# Nanobody design against a DUF5659 domain-containing protein

Target, from an Elusimicrobiota bacterium: MGSGFFLVRMRMKEINGSTAVTYSTRDYWLAGALLAAGHKLLRLDWQSGRAFFVFNDLEKCEQAAGAYWAGTLKVSAKVFTDALRTLKDRLYGNGYDKSRP

Starting nanobody (VHH), numbered sequentially along the chain: QVQLVESGGGSVQAGGSLRLSCAASGVTSDINYMGWFRQAPGKQREFVAAINVDTGSKYYADSVKGRFTITRDNAKNTMYLQMDSLKPEDTAVYYCNAIVLISDIKKYTYWGQGTQVTVSS

The two are predicted to dock like this:
Amino acid sequence: MGSGFFLVRMRMKEINGSTAVTYSTRDYWLAGALLAAGHKLLRLDWQSGRAFFVFNDLEKCEQAAGAYWAGTLKVSAKVFTDALRTLKDRLYGNGYDKSRP
Amino acid sequence: QVQLVESGGGSVQAGGSLRLSCAASGVTSDINYMGWFRQAPGKQREFVAAINVDTGSKYYADSVKGRFTITRDNAKNTMYLQMDSLKPEDTAVYYCNAIVLISDIKKYTYWGQGTQVTVSS
Repeated sequence: MGSGFFLVRMRMKEINGSTAVTYSTRDYWLAGALLAAGHKLLRLDWQSGRAFFVFNDLEKCEQAAGAYWAGTLKVSAKVFTDALRTLKDRLYGNGYDKSRP
Repeated sequence: QVQLVESGGGSVQAGGSLRLSCAASGVTSDINYMGWFRQAPGKQREFVAAINVDTGSKYYADSVKGRFTITRDNAKNTMYLQMDSLKPEDTAVYYCNAIVLISDIKKYTYWGQGTQVTVSS
């Protein structure tokens, strides 16, 4: 009972904590906006040669993505262009080799 | 290449309902997002709703939240916009779009031809 109950609670927490907590997108421009808005980029996940930008806090990122789509997400122009450059450096310096910016 | 065809527009009295459809054809497996925008005369095109095809996440403009519902039938590559409690300010040409993320930093956006929605008071 304790292990089964613990697993149910852990599964719900892990669903919220692993999948439901993180926000993932392949959209470079949206990811740049999220980064510029102060959301934390946790990592890049690579699947079939394509990068997924993984951010923490699914609910906040979904709200920011909604504002982005609606055209109401406000960020500093310079911070946004810096964020885009940061993501581009992560893509081309990719996970196994960070030899170039 | 993706082609989009909207349908379901028309005239309705305030408080009424309409359902828009957007059928996608061509290389539809590459579509990552689909959405609806609208443009009233003399106004800029504005976002209405979008759906992430990969995750099913849905996004709505504040002005339509709670009244409009976006859905997608993956098997038919068709997106729908159910519009309830329509108001005269919803009168516009409605455009569907699709976004294809062709590389890590490049995307193409495809647009339909638009369908007219008219809501009379």

All structures and effects on binding described here are computed predictions, not measurements.

## Trial 1: L101K

The starting design is the first reference. Its L101, in CDR3, lies against target R26 and D27, with backbone hydrogen bonds to R26 and R50. Variant L101K is predicted to be affinity-lowering. The model no longer places the binder with confidence, possibly because the two target arginines repel the added positive charge.

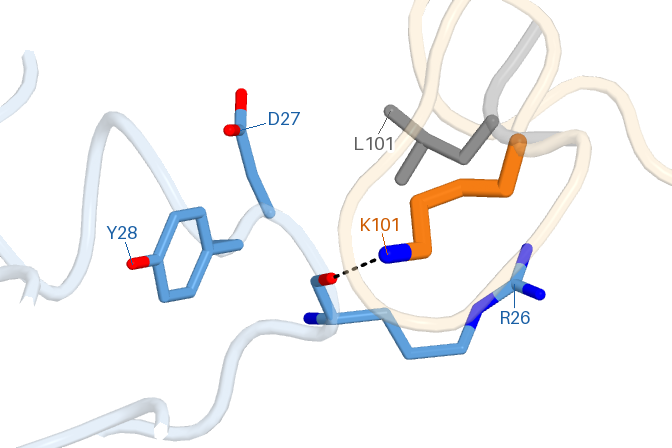
L101K near target R26, D27 and Y28, with the old side chain in gray, the new one in orange and target residues in blue. The close-ups each come from a single predicted structure, whose polar contacts are dashed; the description keeps to bonds found in a majority of the models.

## Trial 2: S103G/D104P

In CDR3, S103 grazes target R26 and R50, while D104 hydrogen-bonds to the backbone of target A51 and touches L91. With S103G/D104P, the complex is predicted to hold about as well as before. The binder repositions: G103 makes no lasting contact, and P104 meets target F53 and L91 and forms a backbone hydrogen bond with Y28. New salt bridges to target R26 and R50 may offset contacts lost elsewhere. The reference is unchanged.

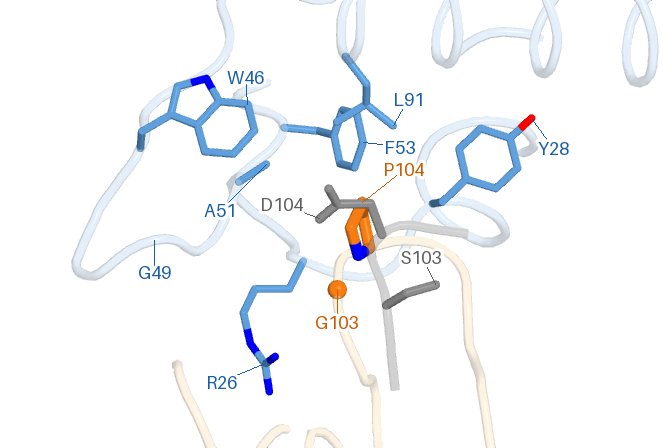
S103G/D104P with target R26, Y28, W46, G49, A51, F53 and L91.

## Trial 3: Y33V/I105W

Y33 in CDR1 rests on target W69, and I105 in CDR3 on target Y28. Following Y33V/I105W, the binder is expected to bind more weakly. V33 still reaches W69, and W105 spreads across target Y28, W29, K88, L91 and Y92. However, the binder moves, and its L101 and D104 lose hydrogen bonds to target R50 and A51. The larger ring may gain contact at the expense of the loop's fit, though Y33V could also be responsible.

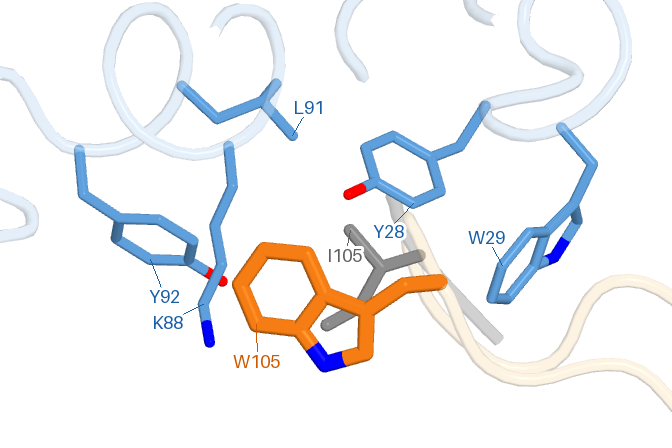
I105W among target Y28, W29, K88, L91 and Y92.

## Trial 4: N52D

N52 in CDR2 has no persistent contact with the target. Predicted affinity after N52D stands above that of the reference, and this variant takes its place. D52 only brushes target S24 and T25, but the interface rearranges. Binder Y33, F37 and D54 gain contacts with target D27, W69 and F52, respectively, while binder S57 and Y59 lose their hydrogen bonds to target E62. The benefit is probably indirect, through the seating of CDR2.

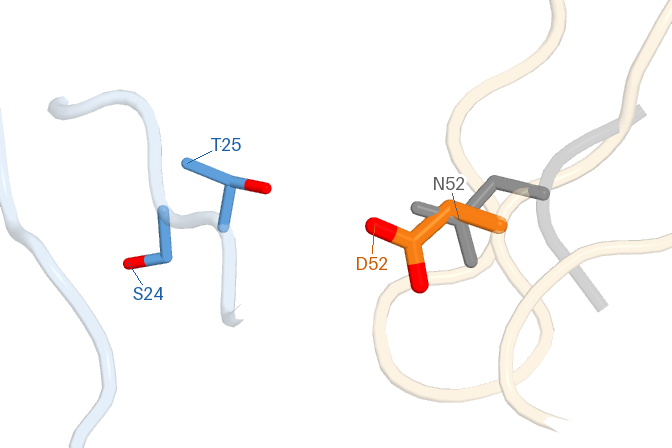
N52D beside target S24 and T25.

## Trial 5: D104H/I105G

Binder D104 contacts target A51 and L91, and I105 now touches target Y28 and Y92. Introduced together, D104H/I105G leave predicted affinity about the same. The binder settles differently, with H104 hydrogen-bonding to target Y92 and the G105 backbone to target W29. These bonds may compensate for the missing isoleucine side chain and the loss of CDR3 backbone bonds to target R50. Neither mutation is kept.

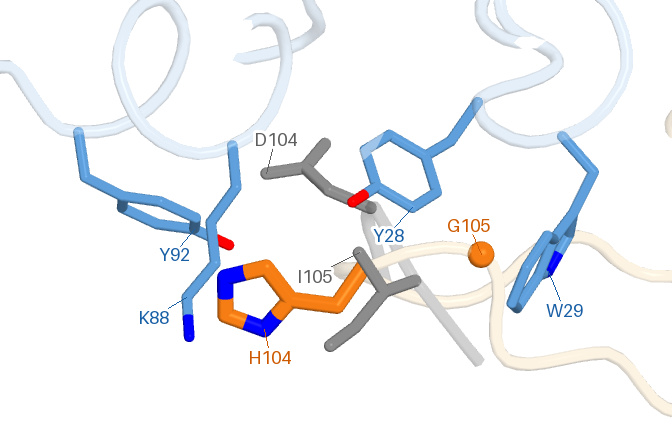
D104H/I105G with target Y28, W29, K88 and Y92, the old binder overlaid on the new pose.

## Trial 6: S103A/I105P

Binder S103 lightly touches target R50, and I105 sits against target Y28 and Y92. Set against the reference, the S103A/I105P variant shows inferior predicted binding. A103 has no regular partner, P105 retains only Y28, and binder I102 loses its backbone bond to R50. Proline restricts the backbone and lacks an amide hydrogen, which may suit this loop poorly, but its effect is not isolated.

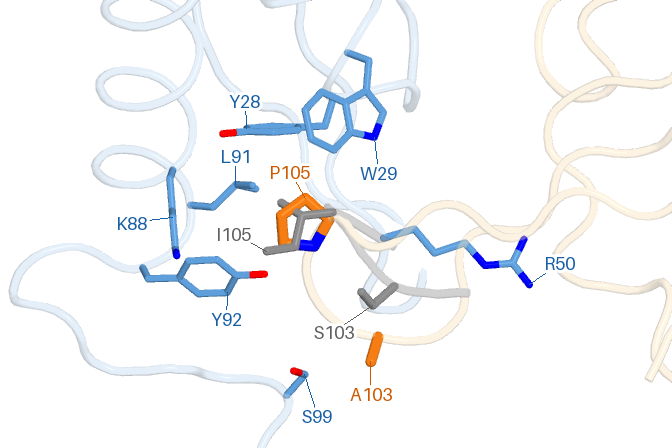
S103A/I105P with target Y28, W29, R50, K88, L91, Y92 and S99.

## Trial 7: Y59W/S103N

Y59 in CDR2 hydrogen-bonds to target Y23 and covers A65, G66 and W69 on a target helix. Binder S103 skims target R50. Variant Y59W/S103N is predicted to lower affinity. W59 keeps the helix contacts but trades Y23 for a hydrogen bond to the backbone of target E62, and N103 just reaches target Y92. Binder F37, D54 and T55 lose contacts, suggesting that the bulkier ring may unseat CDR2, although S103N could contribute.

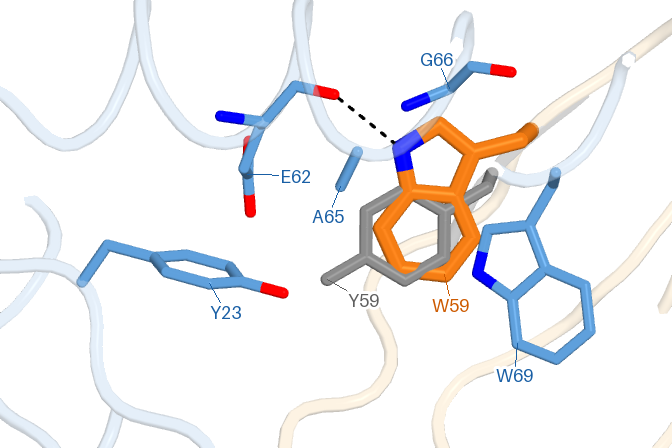
Y59W with target Y23, E62, A65, G66 and W69.

## Trial 8: D52S

Binder D52 makes only glancing contact with target S24 and T25. Owing to D52S, the complex is predicted to weaken. S52 has no stable partner, binder F37, D54 and T55 lose their contacts with target W69, F52 and S24, and the bond from binder S57 to target E62 returns. This largely undoes the N52D rearrangement. Since both neutral residues fare worse than aspartate, its negative charge likely matters.

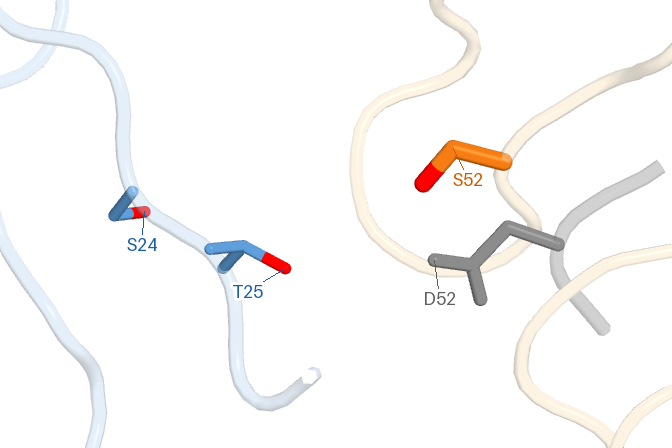
D52S beside target S24 and T25.

## Trial 9: S29F

S29 in CDR1 does not consistently touch the target. Following S29F, the binder is expected to bind about as strongly as before. F29 also finds no partner, so its ring probably adds nothing to the interface. Elsewhere, binder D104 gains a salt bridge to target R26 and binder I102 loses its bond to target R50. The reference stays.

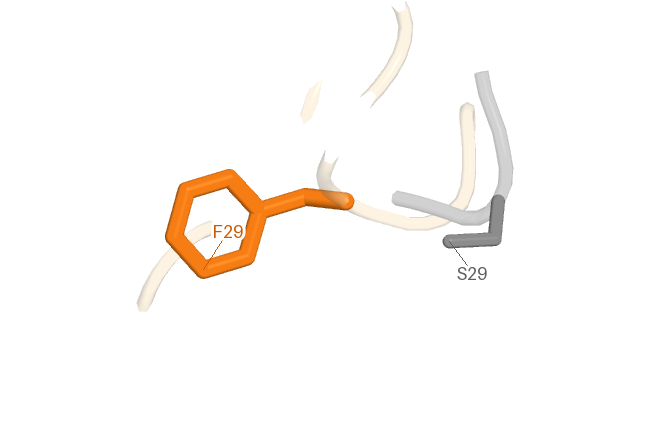
S29F, with the old binder overlaid on the new pose and no target residue near enough to draw.

## Trial 10: D52S/L101W

Binder D52 brushes target S24 and T25, while L101 leans on target R26 and bonds to R50 through its backbone. Predicted affinity after D52S/L101W falls below that of the reference. W101 contacts target R26 and D27 without the R50 bond, and S52 is again unengaged. D52S is unfavorable alone, so the result shows only that tryptophan does not rescue it.

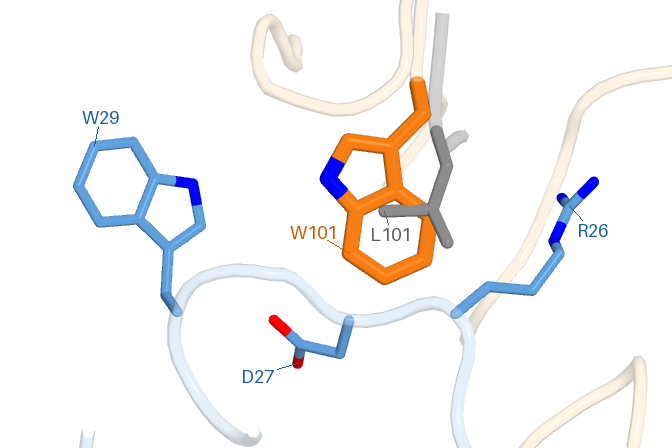
L101W with target R26, D27 and W29.

## Trial 11: L101V/I102L

Binder L101 lies against target R26, and both L101 and I102 make backbone hydrogen bonds to target R50. Introduced into the binder, L101V/I102L compromises predicted affinity. V101 scarcely reaches R26, and L102 disengages, despite a new salt bridge from binder D30 to R50. Even conservative changes in length and branching appear to disturb this stretch of CDR3.

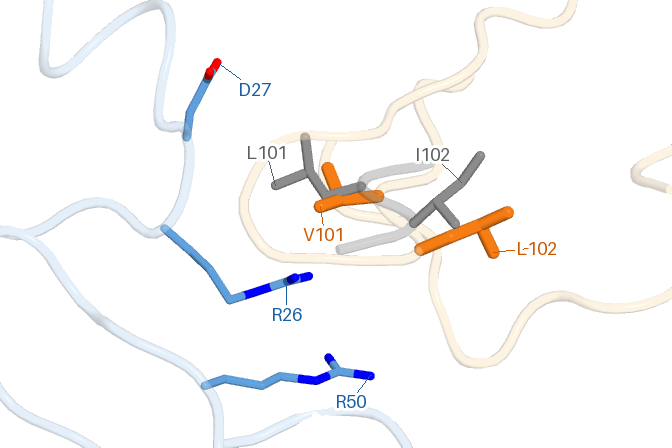
L101V/I102L with target R26, D27 and R50.

## Trial 12: Y33W/Y59L

Binder Y33 hydrogen-bonds to target T25 and touches D27 and W69. Binder Y59 spans target Y23, A65, G66 and W69. Compared with the reference, Y33W/Y59L is essentially indistinguishable in predicted binding. W33 hydrogen-bonds to D27 and stays on W69, while L59 contacts target E62, A65 and W69. Continued hydrophobic cover of W69 may explain the tolerance. The pair is not adopted.

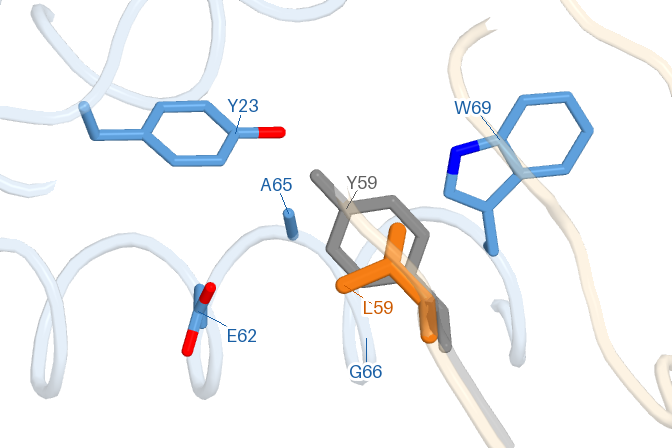
Y59L with target Y23, E62, A65, G66 and W69.

## Trial 13: I99K/D104F

In CDR3, I99 rests on target W69, and D104 bonds to the backbone of target A51 beside L91. Variant I99K/D104F is predicted to be strongly affinity-enhancing and becomes the reference. K99 keeps the W69 contact, and F104 nestles among target W46, A51, L91 and Y92. In CDR1, D30 gains salt bridges to target R26 and R50, and S29 a backbone bond to R50, though binder Y33, F37 and F47 each lose a contact. Replacing a charge with a nonpolar ring in a hydrophobic pocket is a plausible cause, but the two mutations are not separated.

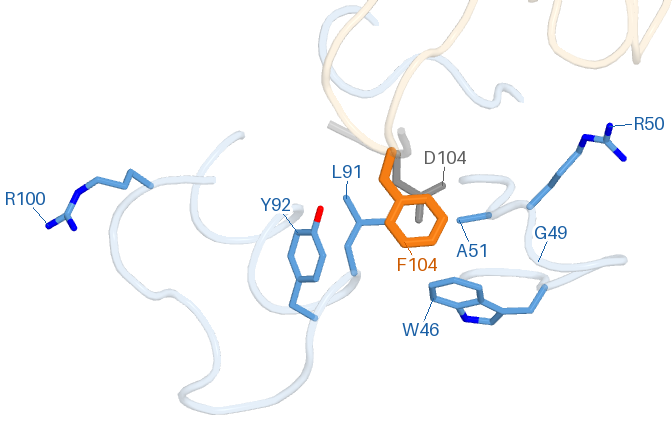
D104F with target W46, G49, R50, A51, L91, Y92 and R100.

## Trial 14: V53W/T109D

Neither V53 in CDR2 nor T109 in CDR3 makes sustained contact with the target. Owing to V53W/T109D, the complex is predicted to strengthen, making this the new reference. W53 and D109 also stay clear of the target, so the contacts do not explain the gain.

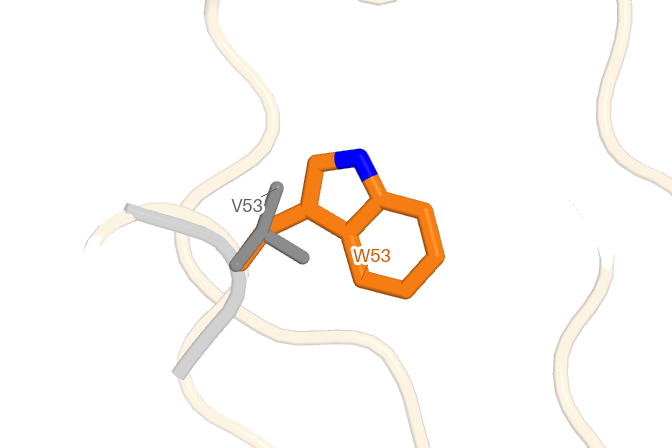
V53W, with no target residue near enough to draw.

## Trial 15: I31L

I31 in CDR1 grazes target R26. Following I31L, the binder is expected to bind about as tightly as before. L31 makes the same marginal contact, as might be expected of a similar side chain at the rim, and binder S29 adds a hydrogen bond to target R50. I31 is retained.

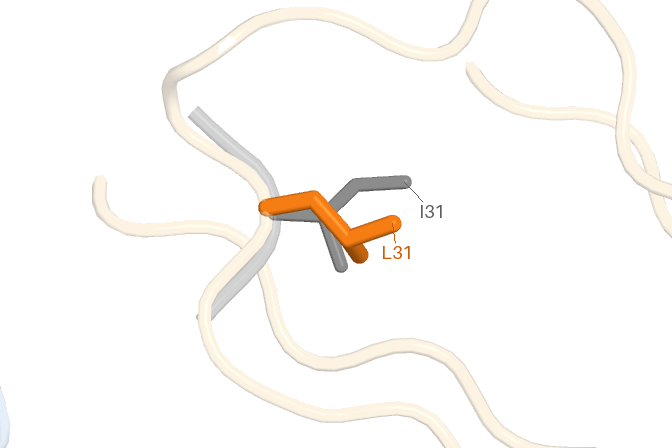
I31L, with no target residue close enough to show.

## Trial 16: T55V/F104T

T55 in CDR2 touches target S24, and binder F104 occupies the pocket formed by target W46, A51, L91 and Y92. Predicted affinity after T55V/F104T stands below that of the reference. V55 meets target L7 instead, T104 reaches only L91, and binder I105 loses contact with target W29. Threonine is probably too small and polar for the pocket, though T55V may share the cost.

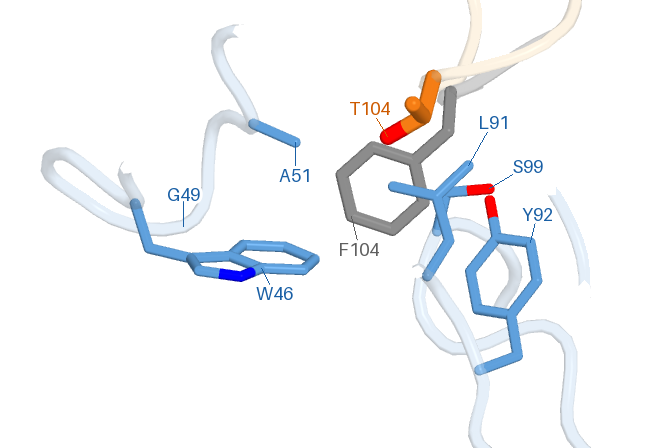
F104T with target W46, G49, A51, L91, Y92 and S99.

## Trial 17: A50L/Y59F

In CDR2, A50 touches target W69, while Y59 contacts target A65 and W69 and hydrogen-bonds to Y23. With A50L/Y59F introduced, predicted affinity is roughly conserved. Both new residues remain on W69, and F59 also covers target A65 and G66. As with Y33W/Y59L, the tyrosine hydroxyl appears dispensable. The reference is unchanged.

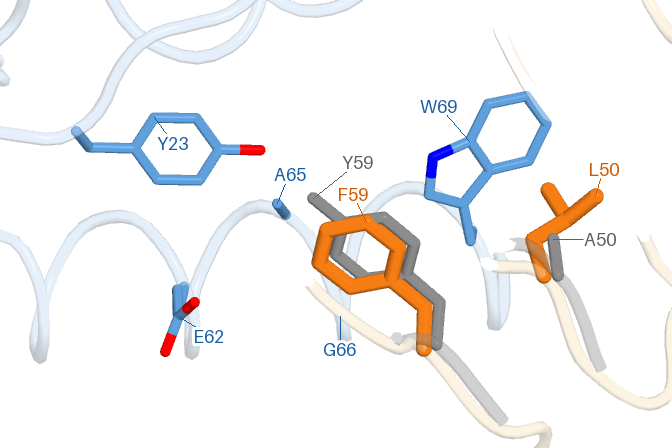
A50L/Y59F with target Y23, E62, A65, G66 and W69.

## Trial 18: F104L

Binder F104 contacts target W46, A51, L91 and Y92. Set against the reference, the F104L variant shows comparable predicted binding. L104 loses A51 but keeps the other three, suggesting that hydrophobic bulk matters more here than an aromatic ring. F104 is retained.

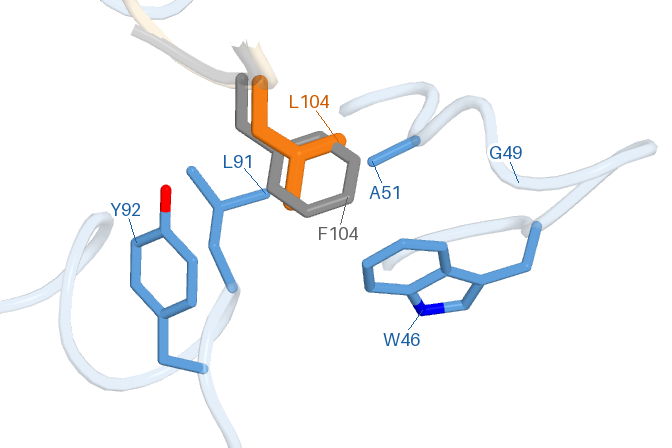
F104L with target W46, G49, A51, L91 and Y92.

## Final design

The best design overall comes from trial 14 and carries N52D/V53W/I99K/D104F/T109D. It is predicted to bind far better than the start, with a confidently modelled interface.

Final sequence: QVQLVESGGGSVQAGGSLRLSCAASGVTSDINYMGWFRQAPGKQREFVAAIDWDTGSKYYADSVKGRFTITRDNAKNTMYLQMDSLKPEDTAVYYCNAKVLISFIKKYDYWGQGTQVTVSS

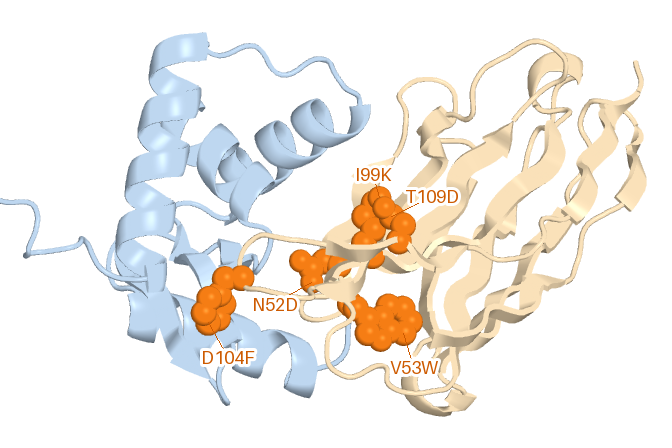
The final complex, with the target in pale blue, the binder in pale orange and side chains that differ from the start as orange spheres.

## What the target wants from a binder

The predictions favor covering two hydrophobic areas. The pocket of target W46, A51, L91 and Y92 suits phenylalanine or leucine at binder 104, with binder I105 alongside on target Y28, W29, K88 and Y92. Target W69 is surrounded by binder Y33, F47, A50, Y59 and K99. Position 59 accepts tyrosine, phenylalanine or leucine in the combinations tried.

They also favor complementary charges. Binder D30 pairs with target R26 and R50, binder D54 with target R26, and binder K107 with target D27. Aspartate is preferred to asparagine or serine at binder 52 despite little direct contact. W53 and D109 help as a pair for reasons the contacts leave open.

The predictions argue for keeping binder L101 and I102, and against lysine at 101. Threonine at 104, tryptophan or proline at 105 and tryptophan at 59 also warrant caution, although each is seen only alongside another mutation.